What a heavy-and-light-chain binder needs on a glycine-rich, lysine-studded surface

The surface this binder covers is made of helical stretches and the loops beside them. Its middle is rich in glycine and alanine, so much of what it offers is exposed backbone and shallow, nonpolar ground. Around that lie polar and positively charged side chains. It belongs to an Impact N-terminal domain-containing protein from the Terrabacteria group, and the binder is an antibody Fv, a heavy-chain and a light-chain variable domain.

Target sequence: MKLLNTYTLEVKKSKFICYYYEVNTVEEVKNIIESLKKEHKKARHIPYAYKIDQIIKKSDDKEPSGTSGMPILNIIEKNNLNHVLIAVVRYFGGIKLGAGGLIRAYGNAAKEGIKVN

Starting binder, heavy-chain then light-chain: VH: EVQLQESGPSLVKPSQTLSLTCSVTGDSVRRNLWSWIRKFPGNKLEYMGYIMSDDQTGYHPSLKSRISITRDTSKNQYYLQLNSVTTEDTATYYCASFNKDVWGAGTTVTVSS VL: DIVLTQSPATLSVTPGDSVSLSCRASQSIDSYLHWYQQKSHESPRLLIKYASTSVSGIPSRFSGSGSGTDFTLSINSVETEDFGMYFCQQTHSDPFTFGGGTKLEIK

Structure prediction before any mutation:
């Protein structure tokens, strides 16, 4: 596994931290997600998506269904990425974003996060 | 196996408040995003609004002064109130879960004297 | 509000024809566009999500394409059960909105 990029997006004081990894196995994905939970103990949500050949999975991690995991997975699929994990750590900033705001924030964080130099 | 069922009056008089209930089974209204959508005569759909975590709501601007979406987690229900109805509010009303493609069967409400 | 314009309003075809339904957004909605089918006396059914992503249980003759402002639902070899209303919906910005619909009917 290899961290390819990080990107931080701030929207209405909420912080969305994208972690873009190269991964080869589902076990690597599980280890990365557990590590992010330990590093970001106060974050309430770490939605993610990954694709490893035919294995495709997403998680909203208690965000409203469809507002985070699917926007992230859409970035993976639209860019034909493979052997990748995109995870976005959210810190709530005190101002609610609405459903459209969540969809855009997670999608944009992932979209910018995959831009590797 | 999430299921949604609308209930409420089929006839409401102009200027009254339309009140509908969506009963949810197989999931909790405490989580996720829960919607109200209506279909007018002539097959036009309108996304009326939603309620999601922390009771945050989002409403269609044309309804913002008249609409309220609330929930009762102990009954696992969420509700639509539409104040000051007119005949233009005659429609089939659906409750739906966002992005799970689960809709209630719909309930037709006629606004008439 | 983001306005979704569907065309044509009505499309008359013979079973076996292949057709394309258009949805155009008043501003870019990236790929946050979804397609629904609604038959008489039924609730809407999701066909395609995020412009082109297939939905489990939907026949493969349904496909979607496009991004930004121009979107297409394609039906390869229309079957008799496909006649009904088709709606696009955007979930890019609040308020979420539907297009005006395309009626697919038998010629």
């Amino acid at each position: 596994m290899k961290l390819l990029n990080t990107y931080t997006l701030e929207v209405k004081k909420s912080k969305f931290i994208c972690y873009y990894y190269e991964v080869n196995t589902v076990e690597e994905v599980k280890n990365i997600i557990e590590s992010l939970k330990k590093e970001h103990k106060k974050a309430r949500h770490i939605p993610y998506a990954y694709k490893i050949d035919q294995i495709i999975k997403k998680s909203d991690d208690k965000e409203p269904s469809g507002t985070s995991g699917m926007p992230i997975l859409n970035i993976i699929e639209k860019n034909n990425l493979n052997h990748v994990l995109i995870a976005v750590v959210r810190y709530f900033g005190g101002i609610k974003l609405g459903a459209g705001g969540l969809i855009r924030a997670y999608g944009n964080a992932a979209k910018e996060g995959i831009k590797v130099n | 196996e999430v299921q949604l069922q609308e209930s409420g009056p089929s006839l409401v008089k102009p200027s009254q408040t339309l009140s509908l209930t969506c009963s949810v089974t197989g999931d909790s209204v405490r989580r996720n995003l829960w919607s109200w959508i209506r279909k007018f005569p002539g097959n036009k759909l309108e996304y009326m609004g939603y309620i999601m975590s922390d009771d945050q709501t989002g409403y269609h601007p044309s309804l913002k002064s008249r609409i309220s979406i609330t929930r009762d987690t102990s009954k696992n229900q969420y509700y639509l109130q539409l104040n000051s109805v007119t005949t233009e509010d005659t429609a089939t009303y659906y409750c739906a879960s966002f992005n799970k493609d689960v809709w209630g069967a719909g309930t037709t409400v006629t606004v008439s004297s | 509000d983001i306005v979704l314009t569907q065309s044509p309003a009505t499309l008359s075809v013979t079973p076996g024809d292949s057709v394309s339904l258009s949805c155009r957004a008043s501003q870019s909605i990236d790929s946050y566009l979804h397609w629904y089918q609604q038959k008489s006396h039924e609730s809407p059914r999701l066909l395609i999500k995020y412009a082109s992503t297939s939905v489990s249980g939907i026949p493969s003759r349904f496909s979607g394409s496009g991004s930004g402002t121009d979107f297409t639902l394609s039906i390869n070899s229309v079957e008799t059960e496909d006649f009904g209303m088709y709606f696009c919906q955007q979930t890019h910005s609040d308020p979420f909105t539907f297009g005006g619909g395309t009626k697919l009917e038998i010629k």

Residues are numbered sequentially along each chain, not by an antibody scheme. The structures and effects described here are computed, not measured: likely, but unverified.

How does the starting binder sit on this surface? In the model, heavy-chain M52 packs on target P64, G98 and A99, while heavy-chain Y50 hydrogen-bonds to the backbone of A99. Heavy-chain F98 lies against G66, T67 and I103. The light-chain covers the helices, with Y50 on M70 and N74, and F96 on A99 and G100. This is the first incumbent, and each round is compared with the incumbent of its moment.

How does heavy-chain M52H + light-chain D94L alter the way the binder recognises the target? Recognition is predicted to worsen greatly, and the incumbent stays. M52, in CDR-H2, packs on P64, G98 and A99; D94, in CDR-L3, uses its side chain to hydrogen-bond to the backbone of G100. With both mutations, the model can no longer place either new side chain with confidence. Histidine is more polar than methionine, and leucine cannot replace aspartate's hydrogen bond, so both may contribute. This round cannot divide the blame.

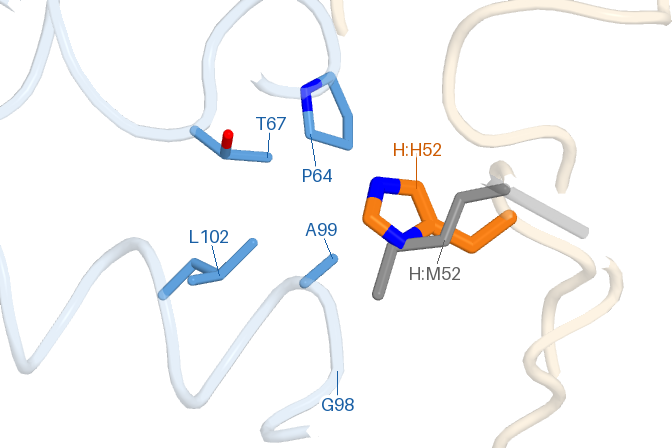
Heavy-chain M52H near target P64, T67, G98, A99 and L102, with the old side chain gray, the new one orange and the target's residues blue. In every panel, a dashed line is a polar contact in that particular model; the text counts only contacts that most of the models share.

Is binding to the target diminished in the light-chain S31L variant? Yes, it is predicted to be diminished, and the incumbent stays. S31 sits in CDR-L1 and hydrogen-bonds to target N74. Leucine loses that bond and makes only slight contact with N74 and K78. The likely reason is polarity: a nonpolar side chain has little to offer an amide and a lysine.

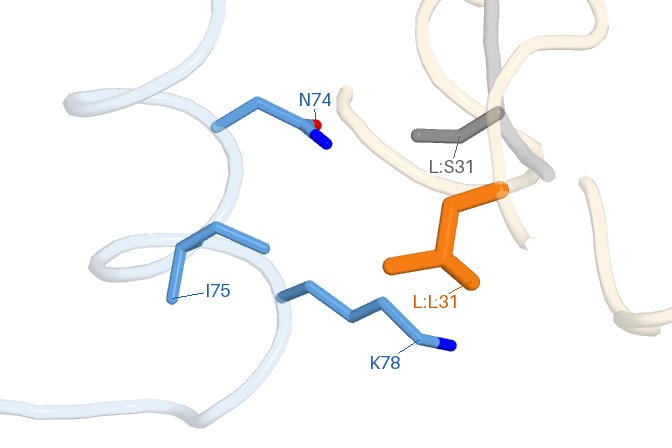
Light-chain S31L beside target N74, I75 and K78.

True or false: light-chain D94Q would cost the binder some of its binding to the target. True; a large loss is predicted, and the incumbent stays. Here the CDR-L3 position is tested alone. The aspartate's hydrogen bond to the backbone of G100 disappears, and the glutamine has no reliable placement in the model. Glutamine is polar but longer and uncharged, so this spot probably depends on aspartate's short, acidic side chain, not on polarity alone.

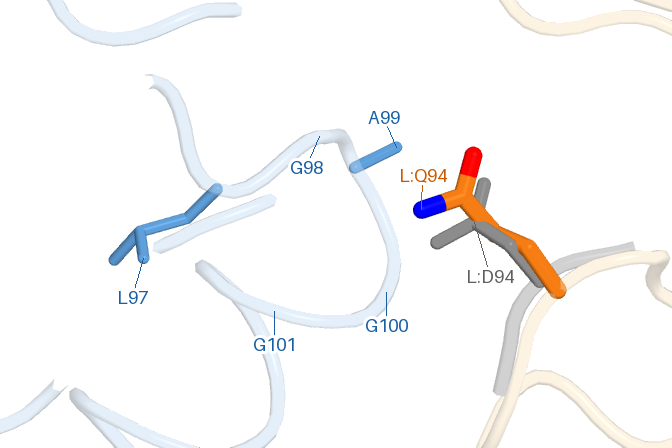
Light-chain D94Q beside target L97, G98, A99, G100 and G101.

Suppose heavy-chain S53N were introduced into the binder. What would happen to its binding? It would likely improve by a large margin, and the variant becomes the incumbent. S53, in CDR-H2, only grazes target P64. Asparagine packs against P64 and its side chain hydrogen-bonds to the backbone of K62. A somewhat larger polar side chain plausibly suits this loop because it can do both. Elsewhere, the backbone of light-chain Y50 gains a hydrogen bond to K78.

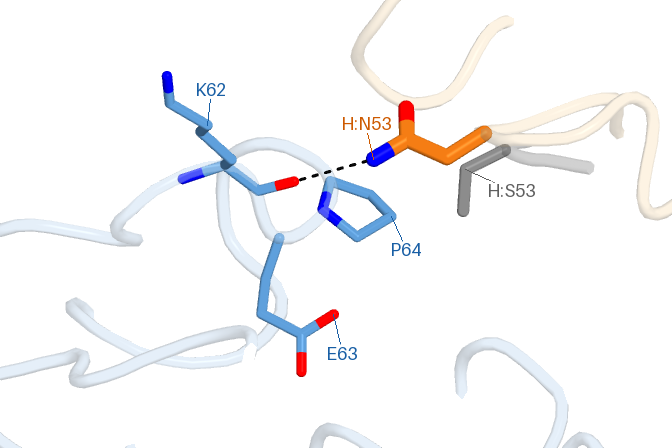
Heavy-chain S53N beside target K62, E63 and P64.

Which better describes the heavy-chain N99K variant: a stronger binder than the incumbent, or a weaker one? A weaker one, by prediction, so the incumbent stays. N99 is in CDR-H3, where it packs on target S65 and G66. Lysine still packs on S65 but loses G66. Its long, charged side chain may simply be a poor fit for a place where the asparagine sits close to a glycine.

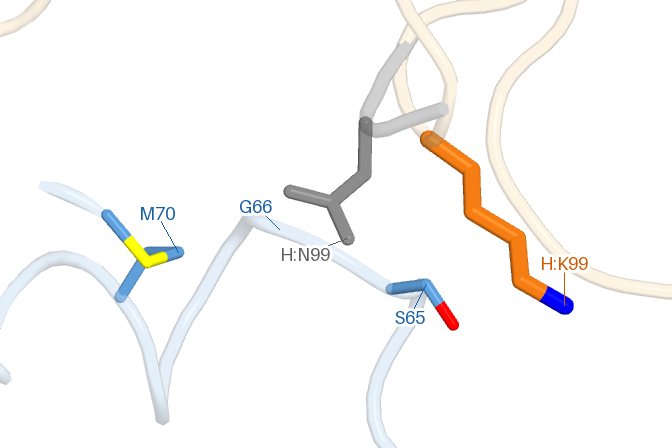
Heavy-chain N99K beside target S65, G66 and M70.

How does light-chain S31D alter the way the binder recognises the target? Recognition is predicted to improve, and this variant becomes the incumbent. Aspartate in CDR-L1 keeps the serine's hydrogen bond to N74 and adds a salt bridge with K78. Light-chain S52 loses its own hydrogen bond to K78, so there is a cost. Opposite charge is the likely benefit, and it fits the earlier result at this position, where nonpolar leucine does poorly.

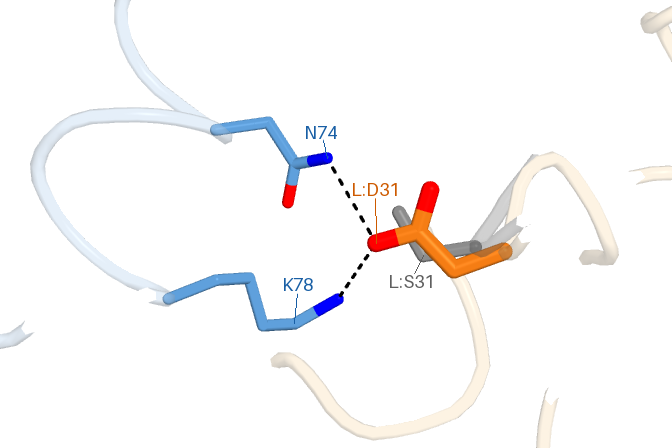
Light-chain S31D beside target N74 and K78.

Is binding to the target diminished in the light-chain D30S variant? No, it is predicted to be essentially undiminished; with no clear gain, the incumbent stays. D30 neighbours the residue just discussed in CDR-L1, yet it has no steady contact with the target, and neither does the serine. Removing a charge that touches nothing would be expected to matter little.

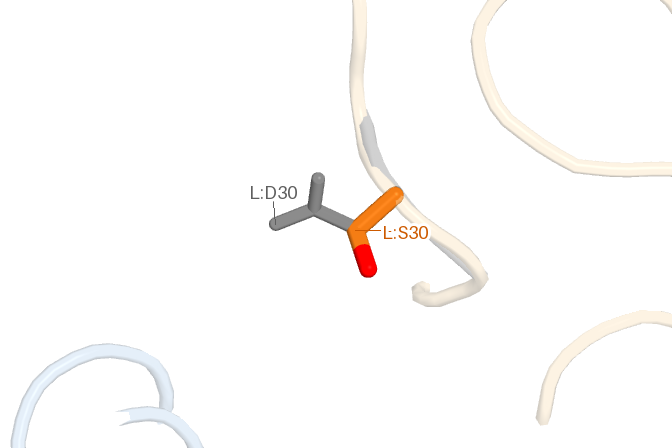
Light-chain D30S, with no target residue close enough to be drawn.

True or false: heavy-chain R30K + N99G would cost the binder some of its binding to the target. False; it is predicted to gain binding, and the double variant becomes the incumbent. At position 30, in CDR-H1, neither arginine nor lysine holds a steady contact. At position 99, in CDR-H3, asparagine's packing on S65 and G66 shrinks to a light touch with glycine, while neighbouring heavy-chain F98 gains packing on T67. Removing bulk at 99 may let the phenylalanine settle better, but the mutations arrive together, so the credit is not settled.

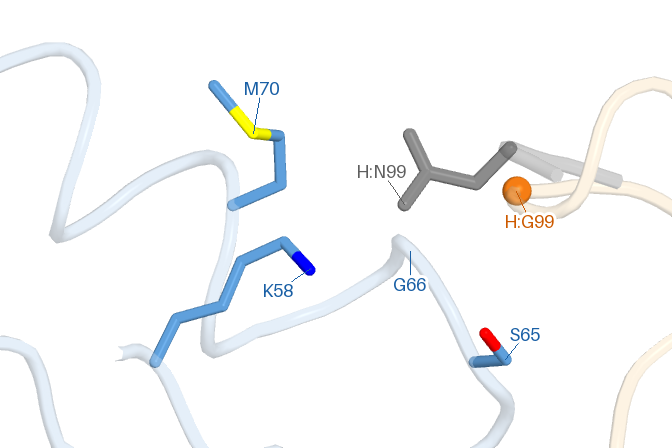
Heavy-chain N99G beside target K58, S65, G66 and M70.

Suppose heavy-chain F98L + light-chain Y32A were introduced into the binder. What would happen to its binding? It would probably weaken, and the incumbent stays. F98, in CDR-H3, packs on target G66, T67 and I103; Y32, in CDR-L1, packs on I103 and R104. Their replacements hold no steady contact, and new packing of heavy-chain K100 on S65 does not make up for it. The loss of two broad aromatic rings is the likely cause, though the share due to each is unknown.

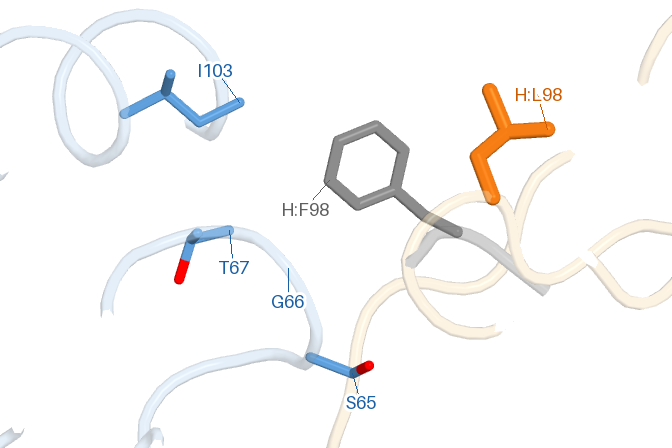
Heavy-chain F98L beside target S65, G66, T67 and I103.

Which better describes the heavy-chain G99E + light-chain Y50L variant: a stronger binder than the incumbent, or a weaker one? A much weaker one, by prediction, and the incumbent stays. The contacts do not explain this well. In CDR-H3, E99 gains a salt bridge with target K58, hydrogen bonds to S65 and to the backbone of G66, and packing on both. In CDR-L2, L50 keeps the tyrosine's packing on M70 and N74 and its backbone hydrogen bond to K78. Against that, E99 lies near D60, a like charge, and F98 loses T67. Which mutation does the harm remains open.

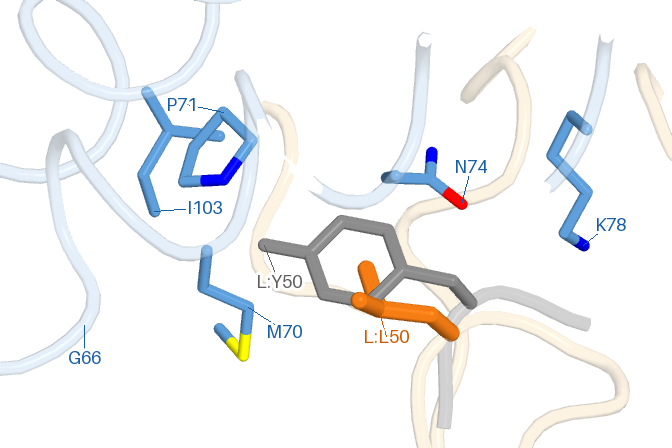
Light-chain Y50L beside target G66, M70, P71, N74, K78 and I103.

How does heavy-chain Y50W + light-chain Y32S alter the way the binder recognises the target? Recognition is predicted to worsen, and the incumbent stays. Heavy-chain Y50, in CDR-H2, packs on A99 and hydrogen-bonds to its backbone through the side chain. Tryptophan packs on G98 and A99 but loses that bond. In CDR-L1, S32 drops the tyrosine's packing on I103 and R104. Heavy-chain L33 gains packing on A99, while F98 loses T67. Serine is probably too small to reach what the tyrosine covers, but the effects of the two mutations cannot be separated.

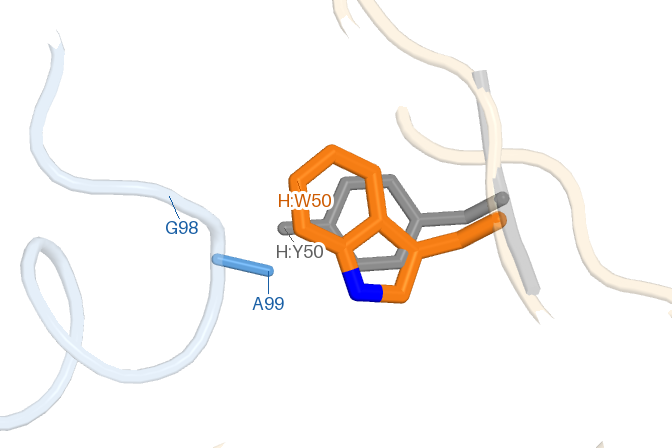
Heavy-chain Y50W beside target G98 and A99.

Is binding to the target diminished in the light-chain T53S variant? No, it is predicted to stay about the same, and the incumbent stays. T53, in CDR-L2, lightly touches target N74, E77 and K78, and serine touches the same three. Both side chains are small and carry a hydroxyl, so a near-neutral result is unsurprising.

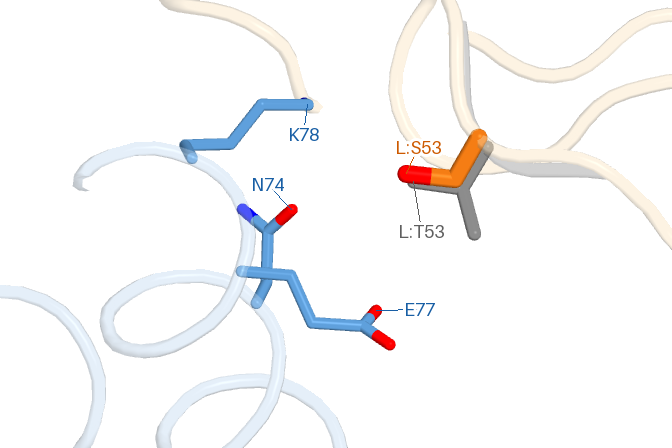
Light-chain T53S beside target N74, E77 and K78.

True or false: heavy-chain N32G would cost the binder some of its binding to the target. False; binding is predicted to be about the same, and the incumbent stays. That is not obvious from the contacts. N32, in CDR-H1, packs on S65 and hydrogen-bonds to its backbone; glycine only brushes P64 and S65, and F98 loses T67. Nothing in the listed contacts shows what offsets these losses.

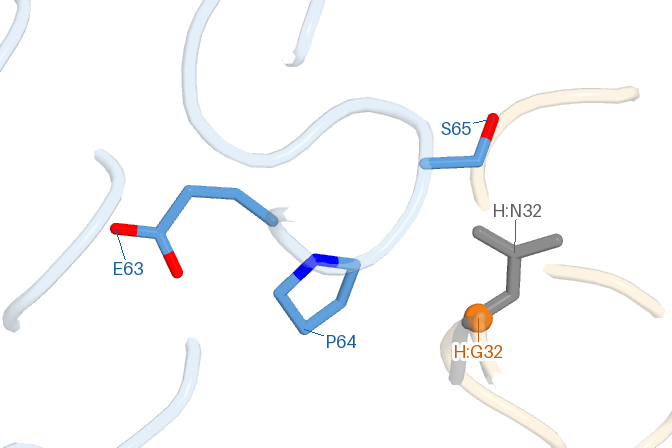
Heavy-chain N32G beside target E63, P64 and S65.

Suppose heavy-chain L33E were introduced into the binder. What would happen to its binding? It would probably weaken, and the incumbent stays. L33, in CDR-H1, lightly touches P64, T67 and A99; glutamate keeps only a light touch on P64. The larger change is next door, where F98 loses its packing on G66, T67 and I103. New hydrogen bonds from the backbone of heavy-chain G99 to S65 and from light-chain D94 to the backbone of A99, plus K100 packing on S65, do not compensate. A charged side chain is likely unwelcome in this largely nonpolar spot.

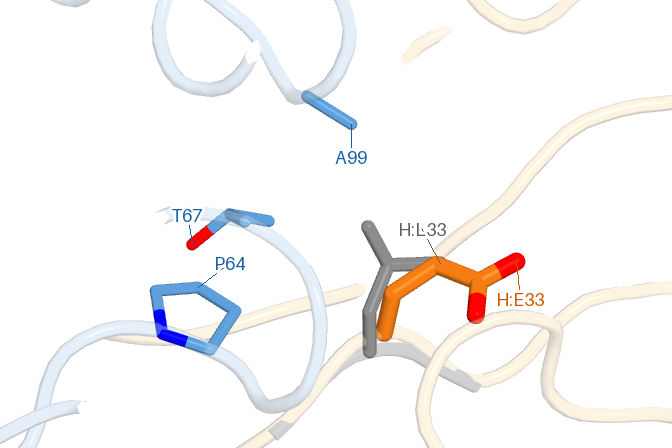
Heavy-chain L33E beside target P64, T67 and A99.

Which better describes the heavy-chain N32G + light-chain T91I variant: a stronger binder than the incumbent, or a weaker one? Neither; it is predicted to bind about equally well, and the incumbent stays. G32 again gives up the hydrogen bond and packing at S65. In CDR-L3, T91 lightly touches G100 and I103, and isoleucine touches only I103. Heavy-chain R31 gains packing on K62 and L33 gains A99, while F98 loses T67. These gains may balance the losses.

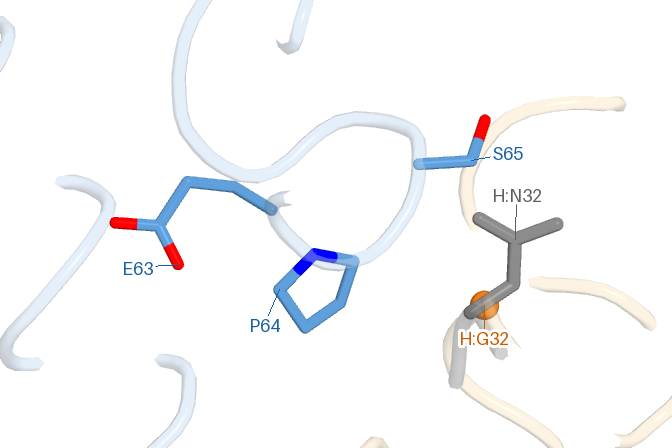
Heavy-chain N32G, from the variant that also carries light-chain T91I, beside target E63, P64 and S65.

Which binder comes out best overall? It is the one carrying heavy-chain R30K, S53N and N99G with light-chain S31D, predicted to be far better than the start.

Final binder, heavy-chain then light-chain: VH: EVQLQESGPSLVKPSQTLSLTCSVTGDSVKRNLWSWIRKFPGNKLEYMGYIMNDDQTGYHPSLKSRISITRDTSKNQYYLQLNSVTTEDTATYYCASFGKDVWGAGTTVTVSS VL: DIVLTQSPATLSVTPGDSVSLSCRASQSIDDYLHWYQQKSHESPRLLIKYASTSVSGIPSRFSGSGSGTDFTLSINSVETEDFGMYFCQQTHSDPFTFGGGTKLEIK

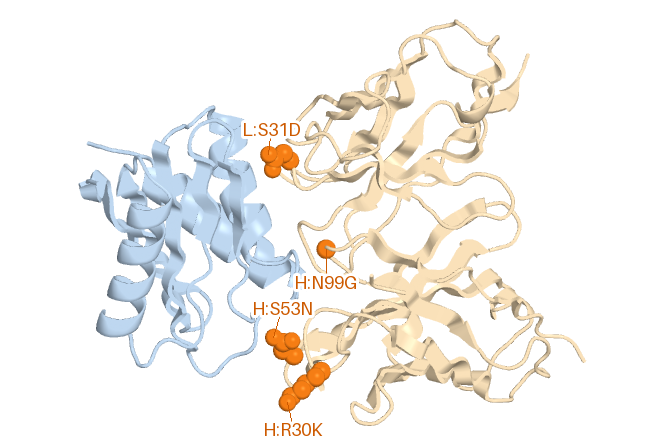
The whole final complex, with the target pale blue, the binder pale orange and the side chains that differ from the start shown as orange spheres.

What, then, does this target want from a binder? The predictions favor asparagine at heavy-chain 53, reaching the backbone of K62 and packing on P64, and an acid at light-chain 31, facing N74 and K78. They favor keeping aspartate at light-chain 94, against the backbone of G100, and a nonpolar residue rather than an acid at heavy-chain 33. Aromatic side chains at heavy-chain 98 and light-chain 32 appear to anchor the middle around I103, though they are only tested in combination with other mutations. The same doubt covers heavy-chain Y50 and M52 and light-chain Y50, which are best left alone on present evidence. At heavy-chain 99, lysine is unfavorable by itself; glycine looks suitable and glutamate risky, but each of those is seen only alongside another mutation. Heavy-chain 32 and light-chain 30 and 53 tolerate the small changes tried, so they offer freedom more than gain. Above all, avoid a nonpolar side chain facing N74 and K78, and do not trade away the aspartate that meets G100.